Scientist: The target is a lipocalin family protein from an uncultured Alistipes species.

Target sequence: MKKLLFFAAALFAAVSFSACSDDDNFDAGSIVGTWQYVREVGYEISHGEREDYDETINHQMLYTFNENGSGKLSEYGSDDNTFTWSMSGGNQLTISFTDEIDRARTYTIVKLTSSEMQLFYHIKALDEHGREFEQKFTMYFTR

Starting minibinder: MIEITFKELKEKFPDKILQVAIFVDGKPIQFPANIEELSEVFPDDFPLFEFINENGQVNIAPRKLTDEQKKKLLDIAEKNQ

Computed backbone of the complex, before any changes:
């Protein structure tokens, strides 16, 4: 019998991410600058299988957001990767990398202070075979 | 996710910015769109899946896309960057 180890226990705890809105100043000016990407935690469900992960970024990986809507990802040992960004709905952040064949992701900002940023992504879709796909994770940044 | 027609979606969320989720070249993408933009893509009887996440973000996923619908959606995604 298969183990049901892939419960989204974070669903019950993570649904209170709105409690992180103790900082209700989510404007574009607050994002501008350079952020160190430090952690990603979440899961992906594809092909009927769930993979959970909690990854710490142990090298320089910097997201720079410019006032003009441009940005770049600078990672130690790699060429810079440019992107565009925009905000909508007061807490939605869309990032689109130019060298990733213009694929965009829209995140929910769940924390934004002078020194910390957390971006939440939760998508469900149907793949090319009509199977359900789910991806849910939080990116953690400091500066 | 629940199944909803585009007509029902328009009635439920007439003024909301929706997050459209599709697969392109084996990769999921998500982008914002409003009802007016999506009306250029979907007839009223078009079947969609609706998912509202923990933060109230309304995500929609089409069941199947024609090549023309996919192209129109990607144009919306680029415009709304």
């Amino acid at each position: 019998m298969k183990k049901l180890l892939f419960f989204a226990a974070a669903l019950f705890a993570a649904v209170s991410f709105s409690a992180c809105s103790d900082d209700d100043n989510f404007d574009a000016g607050s994002i501008v600058g350079t952020w160190q990407y430090v952690r990603e935690v979440g899961y992906e469900i594809s092909h009927g299988e769930r993979e959970d992960y909690d990854e710490t970024i142990n090298h320089q990986m910097l997201y720079t957001f410019n006032e003009n809507g441009s940005g770049k990802l600078s990672e130690y040992g790699s060429d810079d990767n440019t992107f565009t960004w925009s905000m909508s709905g007061g807490n939605q952040l869309t990032i689109s990398f130019t060298d990733e064949i213009d694929r965009a992701r829209t995140y929910t900002i769940v924390k934004l202070t002078s020194s910390e940023m957390q971006l939440f992504y939760h998508i469900k879709a149907l793949d090319e075979h009509g199977r359900e796909f789910e991806q849910k994770f939080t990116m953690y940044f400091t500066r | 996710m629940i199944e909803i027609t585009f007509k029902e979606l328009k009635e439920k969320f007439p003024d909301k910015i929706l997050q459209v989720a599709i697969f392109v070249d084996g990769k999921p993408i998500q982008f914002p769109a409003n009802i007016e933009e999506l009306s250029e893509v979907f007839p009223d009887d078009f079947p969609l899946f609706e998912f509202i996440n923990e933060n109230g973000q309304v995500n929609i996923a089409p069941r199947k896309l024609t090549d023309e619908q996919k192209k129109k959606l990607l144009d919306i995604a680029e415009k709304n960057q």

Colleague: All structures and binding effects here are computed, not measured, and may be mistaken.

Scientist: What happens with tyrosine in place of the binder's Phe23, valine in place of Gly26 and glutamine in place of Arg63?

Colleague: The design ranks lower. Phe23 lies against the target's stretch from Ala125 to Glu128 and against Phe133, whereas tyrosine keeps only Leu126 and Asp127. Valine loses the glycine's backbone hydrogen bond to the target's Glu128. Gln63 settles onto the target's Leu126, but the start remains the working design.

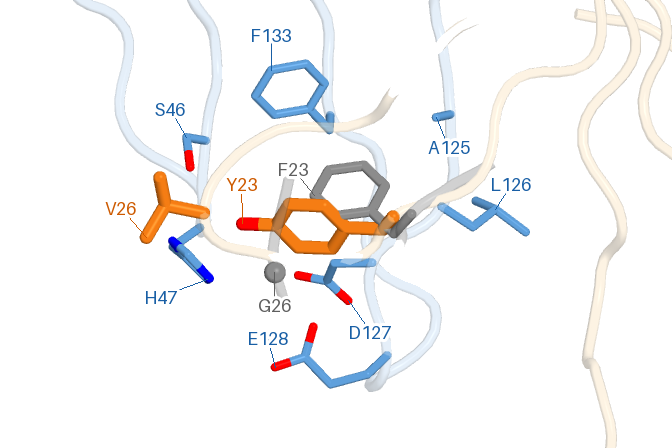
Tyrosine at 23 and valine at 26 near the target's Leu126, Glu128 and Phe133, with old side chains gray, new ones orange and target residues blue. Here and below, any dashes link polar atoms that lie close in one sampled model; some don't hold up in repeat predictions, and the text doesn't count them.

Scientist: And leucine in place of Lys12, isoleucine in place of Leu18 and aspartate in place of Asn53?

Colleague: Predicted affinity increases, and all three mutations enter the working design. None of the new residues holds a steady contact, and position 53 even leaves the target's His122. The binder shifts, though, so its Glu54 rests on His122 and its Asn55 hydrogen-bonds to the target's Thr108. Any benefit may be indirect.

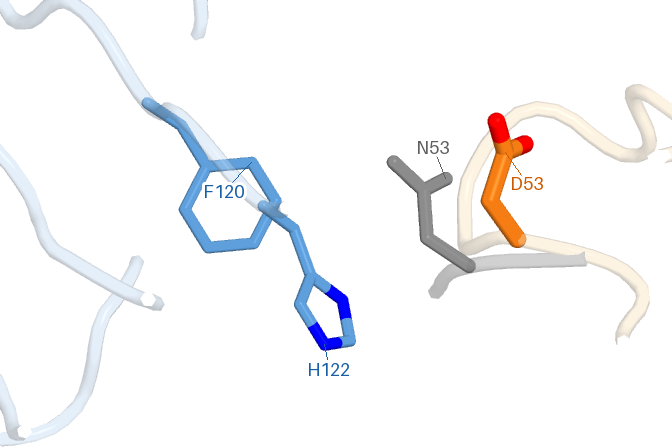
Aspartate at 53 with the target's Phe120 and His122.

Scientist: What about arginine in place of Ile29, glutamine in place of Glu54, methionine in place of Ala61 and glutamate in place of Pro62?

Colleague: That is computed to be unfavorable. The binder's Glu54 packs against the target's Phe120 and His122, hydrogen-bonds to His122 and forms a salt bridge with Lys136. Neutral glutamine only grazes Lys136. That loss may outweigh Arg29's new salt bridge to the target's Asp102 and Met61's wider packing.

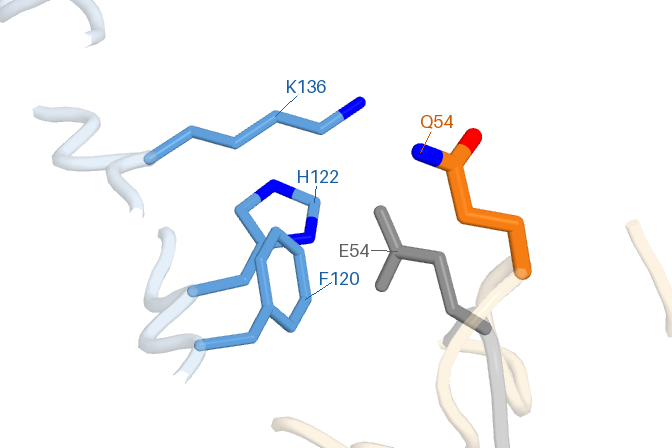
Glutamine at 54 with the target's Phe120, His122 and Lys136.

Scientist: Suppose we take glutamate in place of Met1, asparagine in place of Lys27, threonine in place of Ile29 and aspartate in place of Ala61.

Colleague: This ranks lower, and the binder docks differently. Met1 lies on the target's Lys124, Leu126 and Glu132, while glutamate finds no lasting partner. Position 61 moves from the target's Ala125 to Leu126, and Thr29 meets its Asp102. Carboxylates are costly to bury, so they may suit this partly nonpolar surface poorly.

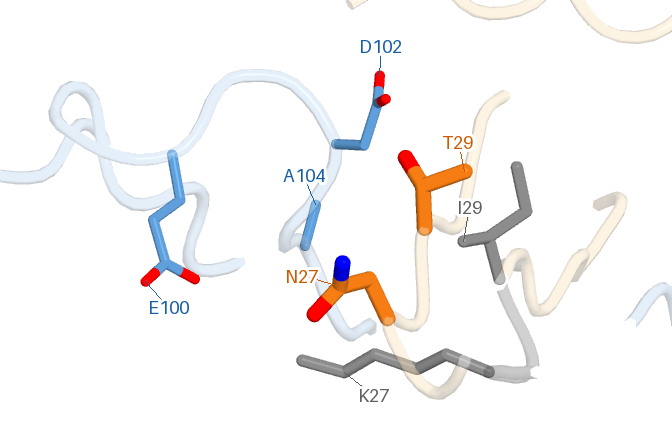
Threonine at 29 and asparagine at 27 near the target's Glu100, Asp102 and Ala104, with the old binder laid onto the new pose.

Scientist: How about methionine in place of Lys27, tyrosine in place of Phe49, leucine in place of Glu54 and alanine in place of Gln81?

Colleague: Predicted affinity decreases sharply. Leu54 still touches the target's Phe120 but cannot hydrogen-bond to His122 or pair with Lys136. Position 49 stays on the target's Leu126, and 27 and 81 lose only glancing contacts, so the missing carboxylate is the likeliest cause.

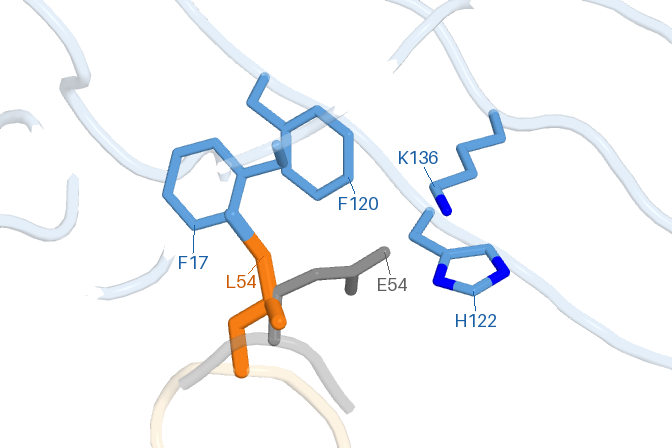
Leucine at 54 with the target's Phe120, His122 and Lys136.

Scientist: What of leucine in place of Phe23, glycine in place of Pro28 and arginine in place of Glu54?

Colleague: They are predicted to impair binding greatly. Leu23 loses the target's Ala125, and Gly28 barely reaches Phe133, where the proline ring rested. Arg54 keeps only the target's Phe120, and a positive charge cannot replace glutamate as a partner for Lys136.

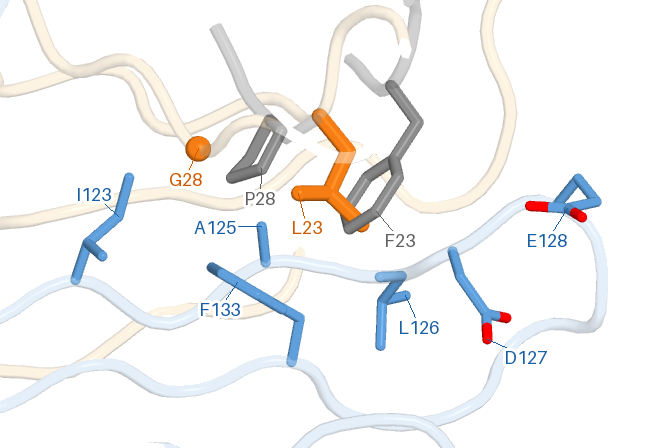
Leucine at 23 and glycine at 28 near the target's Ala125, Leu126 and Phe133.

Scientist: And methionine in place of Ala21, tyrosine in place of Phe23 and tyrosine in place of Phe51?

Colleague: The design ranks far lower, with no reliable docked structure. The original residues cover the target's strand from Ile123 to Asp127. All three replacements are larger, so crowding is possible, but there are no contacts to confirm it.

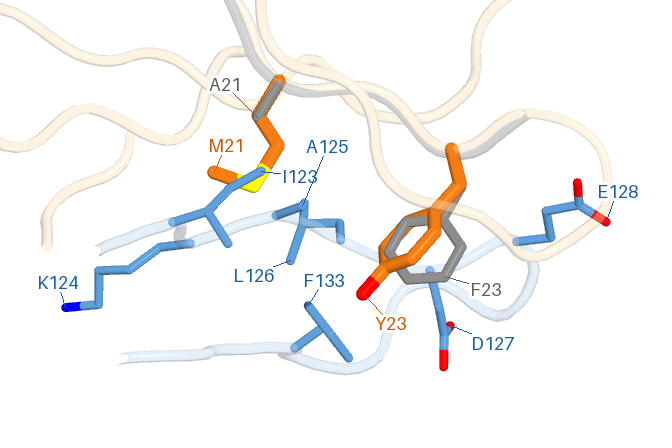
Methionine at 21 and tyrosine at 23, laid onto the earlier pose beside the target's Ile123, Ala125 and Phe133.

Scientist: What follows from valine in place of Ala21, glutamate in place of Lys27, glutamine in place of Asn55 and valine in place of Pro62?

Colleague: This step is computed to be favorable, and all four are kept. Val21, whose branched shape suits a strand, holds the target's Ile123 and Ala125 and adds Phe133. The longer Gln55 trades a hydrogen bond to the target's Thr108 for packing across Thr108, Val110 and Phe120. The binder's Gln19 also gains hydrogen bonds to the target's backbone. Glu27 and Val62 make no steady contact, and no single mutation can take the credit.

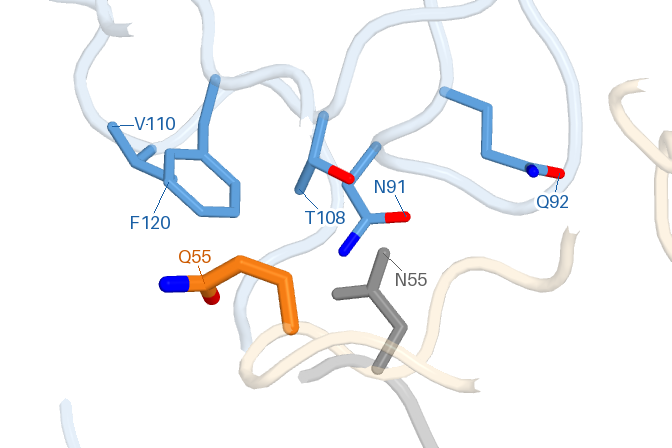
Glutamine at 55 with the target's Thr108, Val110 and Phe120.

Scientist: Now phenylalanine in place of Met1, proline in place of Phe23 and leucine in place of Pro28?

Colleague: Predicted affinity decreases steeply, and no trustworthy pose emerges. The old residues together cover the target's Lys124 through Glu128, plus Phe133. Proline at 23 removes both an aromatic ring and a backbone amide hydrogen, which could disrupt the binder's second strand.

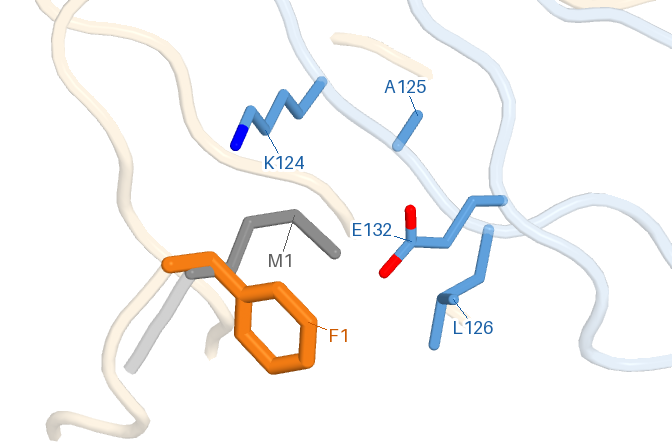
Phenylalanine at 1, laid onto the earlier pose beside the target's Lys124, Ala125 and Leu126.

Scientist: What about asparagine in place of Lys16, histidine in place of Phe23, tyrosine in place of Pro28 and asparagine in place of Ile29?

Colleague: That ranks much lower. The smaller, more polar His23 retains only the target's Glu128, while Tyr28 spreads over Ala125, Asp127 and Phe133. Asn29 gains a hydrogen bond to the backbone of the target's Ala104, but the binder's Gln19 loses its bonds to the target's Ala104, Thr106 and Tyr121. The shifted pose appears to cost more than it brings.

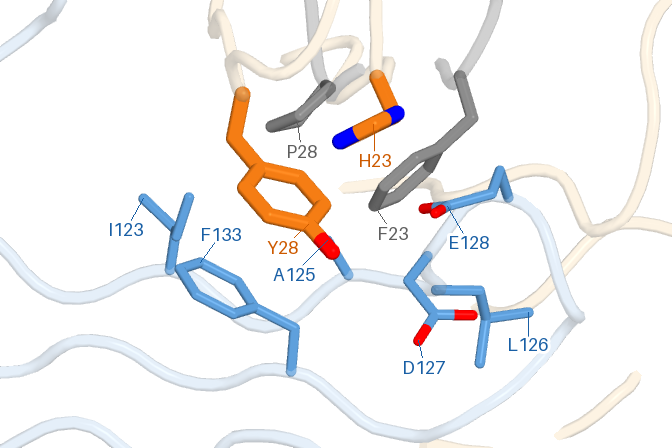
Histidine at 23 and tyrosine at 28 near the target's Ala125, Glu128 and Phe133.

Scientist: And valine in place of Phe51, glycine in place of Gln57 and histidine in place of Asn80?

Colleague: These are predicted to improve binding, and they join the working design. Val51 keeps the target's Lys124 but leaves His122 and Ile123. Gly57 gives up hydrogen bonds to the target's Thr106 and Thr108, and His80 preserves a backbone bond to Ser96. Those contacts don't explain the gain. Smaller side chains may let other parts settle, since the binder's Ile17 now packs against the target's Gln92, and its Gln30 against Arg105 and Ile123.

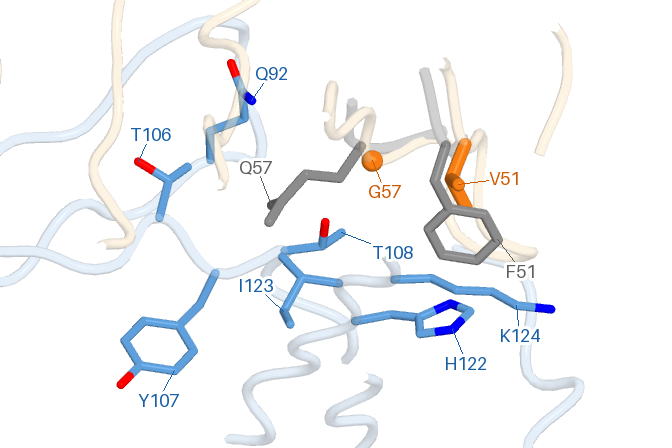
Valine at 51 and glycine at 57 near the target's Thr106, Thr108, His122 and Lys124.

Scientist: What happens with alanine in place of Val21, asparagine in place of Phe23 and glutamate in place of Gln55?

Colleague: The step is computed to be strongly unfavorable, leaving no dependable pose. Val21 and Phe23 both touch the target's Phe133, and shrinking them probably strips away nonpolar packing. Glu55 would also bring a charge to the target's Val110 and Phe120.

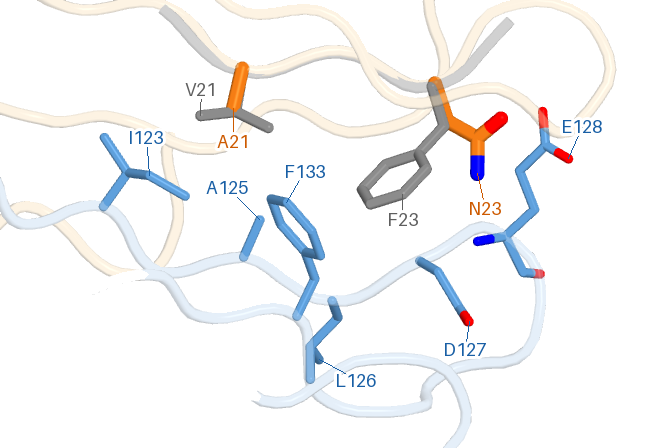
Asparagine at 23 and alanine at 21, laid onto the earlier pose beside the target's Ile123, Leu126 and Phe133.

Scientist: How does it fare with arginine in place of Gln30, threonine in place of Asp53 and glutamine in place of Glu54?

Colleague: It ranks far lower. Gln30 hydrogen-bonds to the target's Tyr121 and Gln135. Arginine keeps Gln135 and pairs with Asp102, but loses Tyr121 and sits near the like-charged Arg105. Thr53 leaves the target's Phe120 and His122, where the aspartate now rests, and Gln54 forfeits the salt bridge to Lys136.

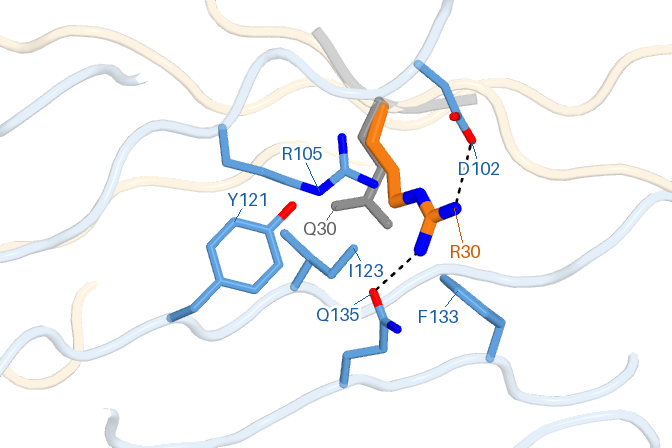
Arginine at 30 with the target's Asp102, Arg105, Tyr121 and Gln135.

Scientist: Suppose we take tryptophan in place of Phe23, serine in place of Val24, tyrosine in place of Phe31 and arginine in place of Glu78.

Colleague: Predicted affinity decreases greatly. Trp23 keeps the phenylalanine's partners and adds a hydrogen bond to the target's Glu128, and Arg78 forms a salt bridge with its Asp102. However, the binder shifts, pulling Met1 off the target's Ala125 and Leu126. Positions 24 and 31 hardly touch the target, so those mutations might act through the binder's own fold.

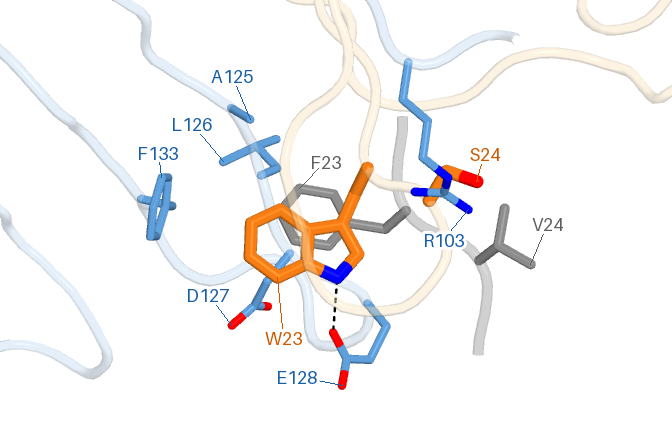
Tryptophan at 23 and serine at 24 with the target's Arg103, Glu128 and Phe133.

Scientist: And leucine in place of Phe23, serine in place of Glu54 and phenylalanine in place of Ala61?

Colleague: They are predicted to impair binding severely, and the complex has no convincing arrangement. Both the ring beside the target's Phe133 and the charge facing its Lys136 are gone. Phe61 may also be too bulky where alanine meets the target's Ala125.

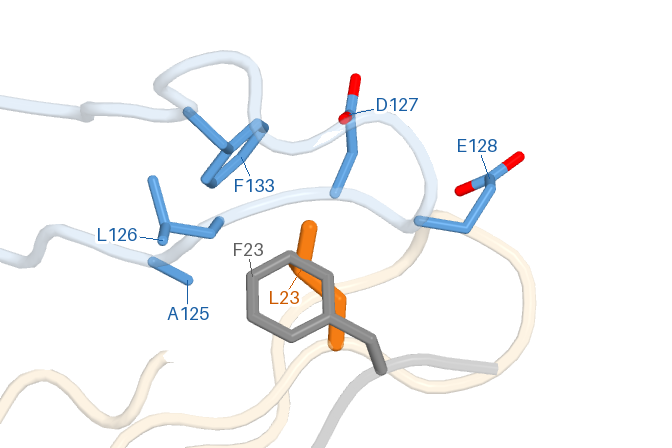
Leucine at 23 with the target's Leu126, Asp127 and Phe133.

Scientist: What about asparagine in place of Asp25, lysine in place of Glu54 and glutamine in place of Glu78?

Colleague: This ranks much lower, again without a reliable pose. Asp25 only brushes the target's Glu128, and Glu78 has no steady partner. That points toward position 54, where lysine would turn attraction to the target's Lys136 into repulsion.

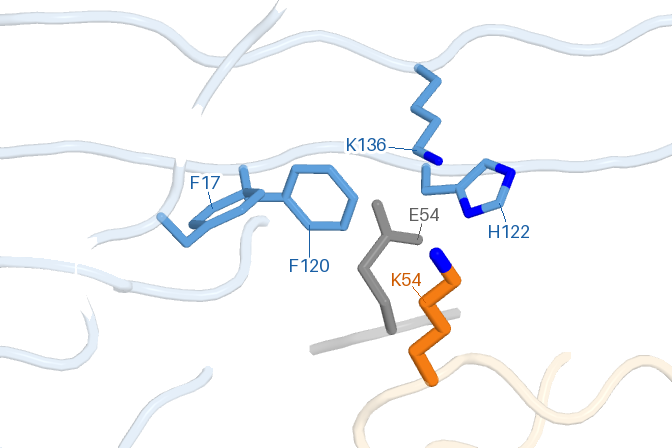
Lysine at 54 with the target's Phe120, His122 and Lys136.

Scientist: And asparagine in place of Val24, phenylalanine in place of Pro28 and tyrosine in place of Gln81?

Colleague: The combination is computed to be unfavorable. Tyr81 gains hydrogen bonds to the target's backbone from Ile101 to Arg103, and Phe28 extends beyond Phe133 onto Ala125, Leu126 and Asp127. Yet the binder's Val21 loses the target's Phe133, and its Phe23 loses Leu126. The new ring at 28 seems to compete with its neighbors.

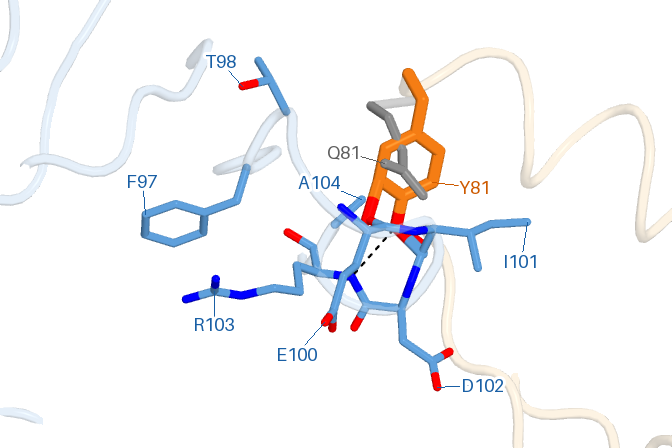
Tyrosine at 81 with the target's Glu100, Ile101, Asp102 and Arg103.

Scientist: Which design ranks highest overall?

Colleague: The one carrying Leu12, Ile18, Val21, Glu27, Val51, Asp53, Gln55, Gly57, Val62 and His80. It ranks far higher than the start, with a confidently predicted interface.

Final sequence: MIEITFKELKELFPDKIIQVVIFVDGEPIQFPANIEELSEVFPDDFPLFEVIDEQGGVNIAVRKLTDEQKKKLLDIAEKHQ

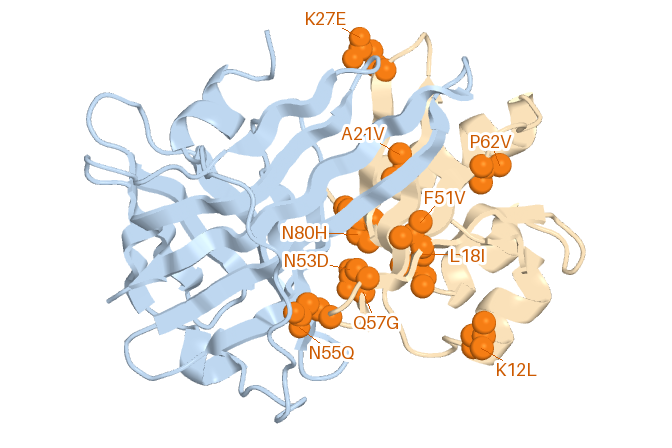
The final complex, with the target pale blue, the binder pale orange and side chains that differ from the start as orange spheres.

Scientist: So what does this target want from a binder?

Colleague: The predictions favor snug nonpolar cover of the target's Ile123, Ala125, Leu126 and Phe133, supplied by the binder's Met1, Val21, Phe23, Pro28 and Ala61. They favor a negative charge at binder position 54, facing the target's Lys136, with Asp53 and Gln55 alongside on its Phe120. Neutral amides at binder positions 19 and 30 hydrogen-bond to the target's Tyr121, and small residues are accommodated at 51 and 57.

Every step that replaces Phe23, Pro28 or Glu54 ranks lower, although other mutations always come with it. The predictions also argue against extra bulk at 28 or 61, a positive charge near the target's Arg105, and new peripheral contacts that come at the expense of the central packing.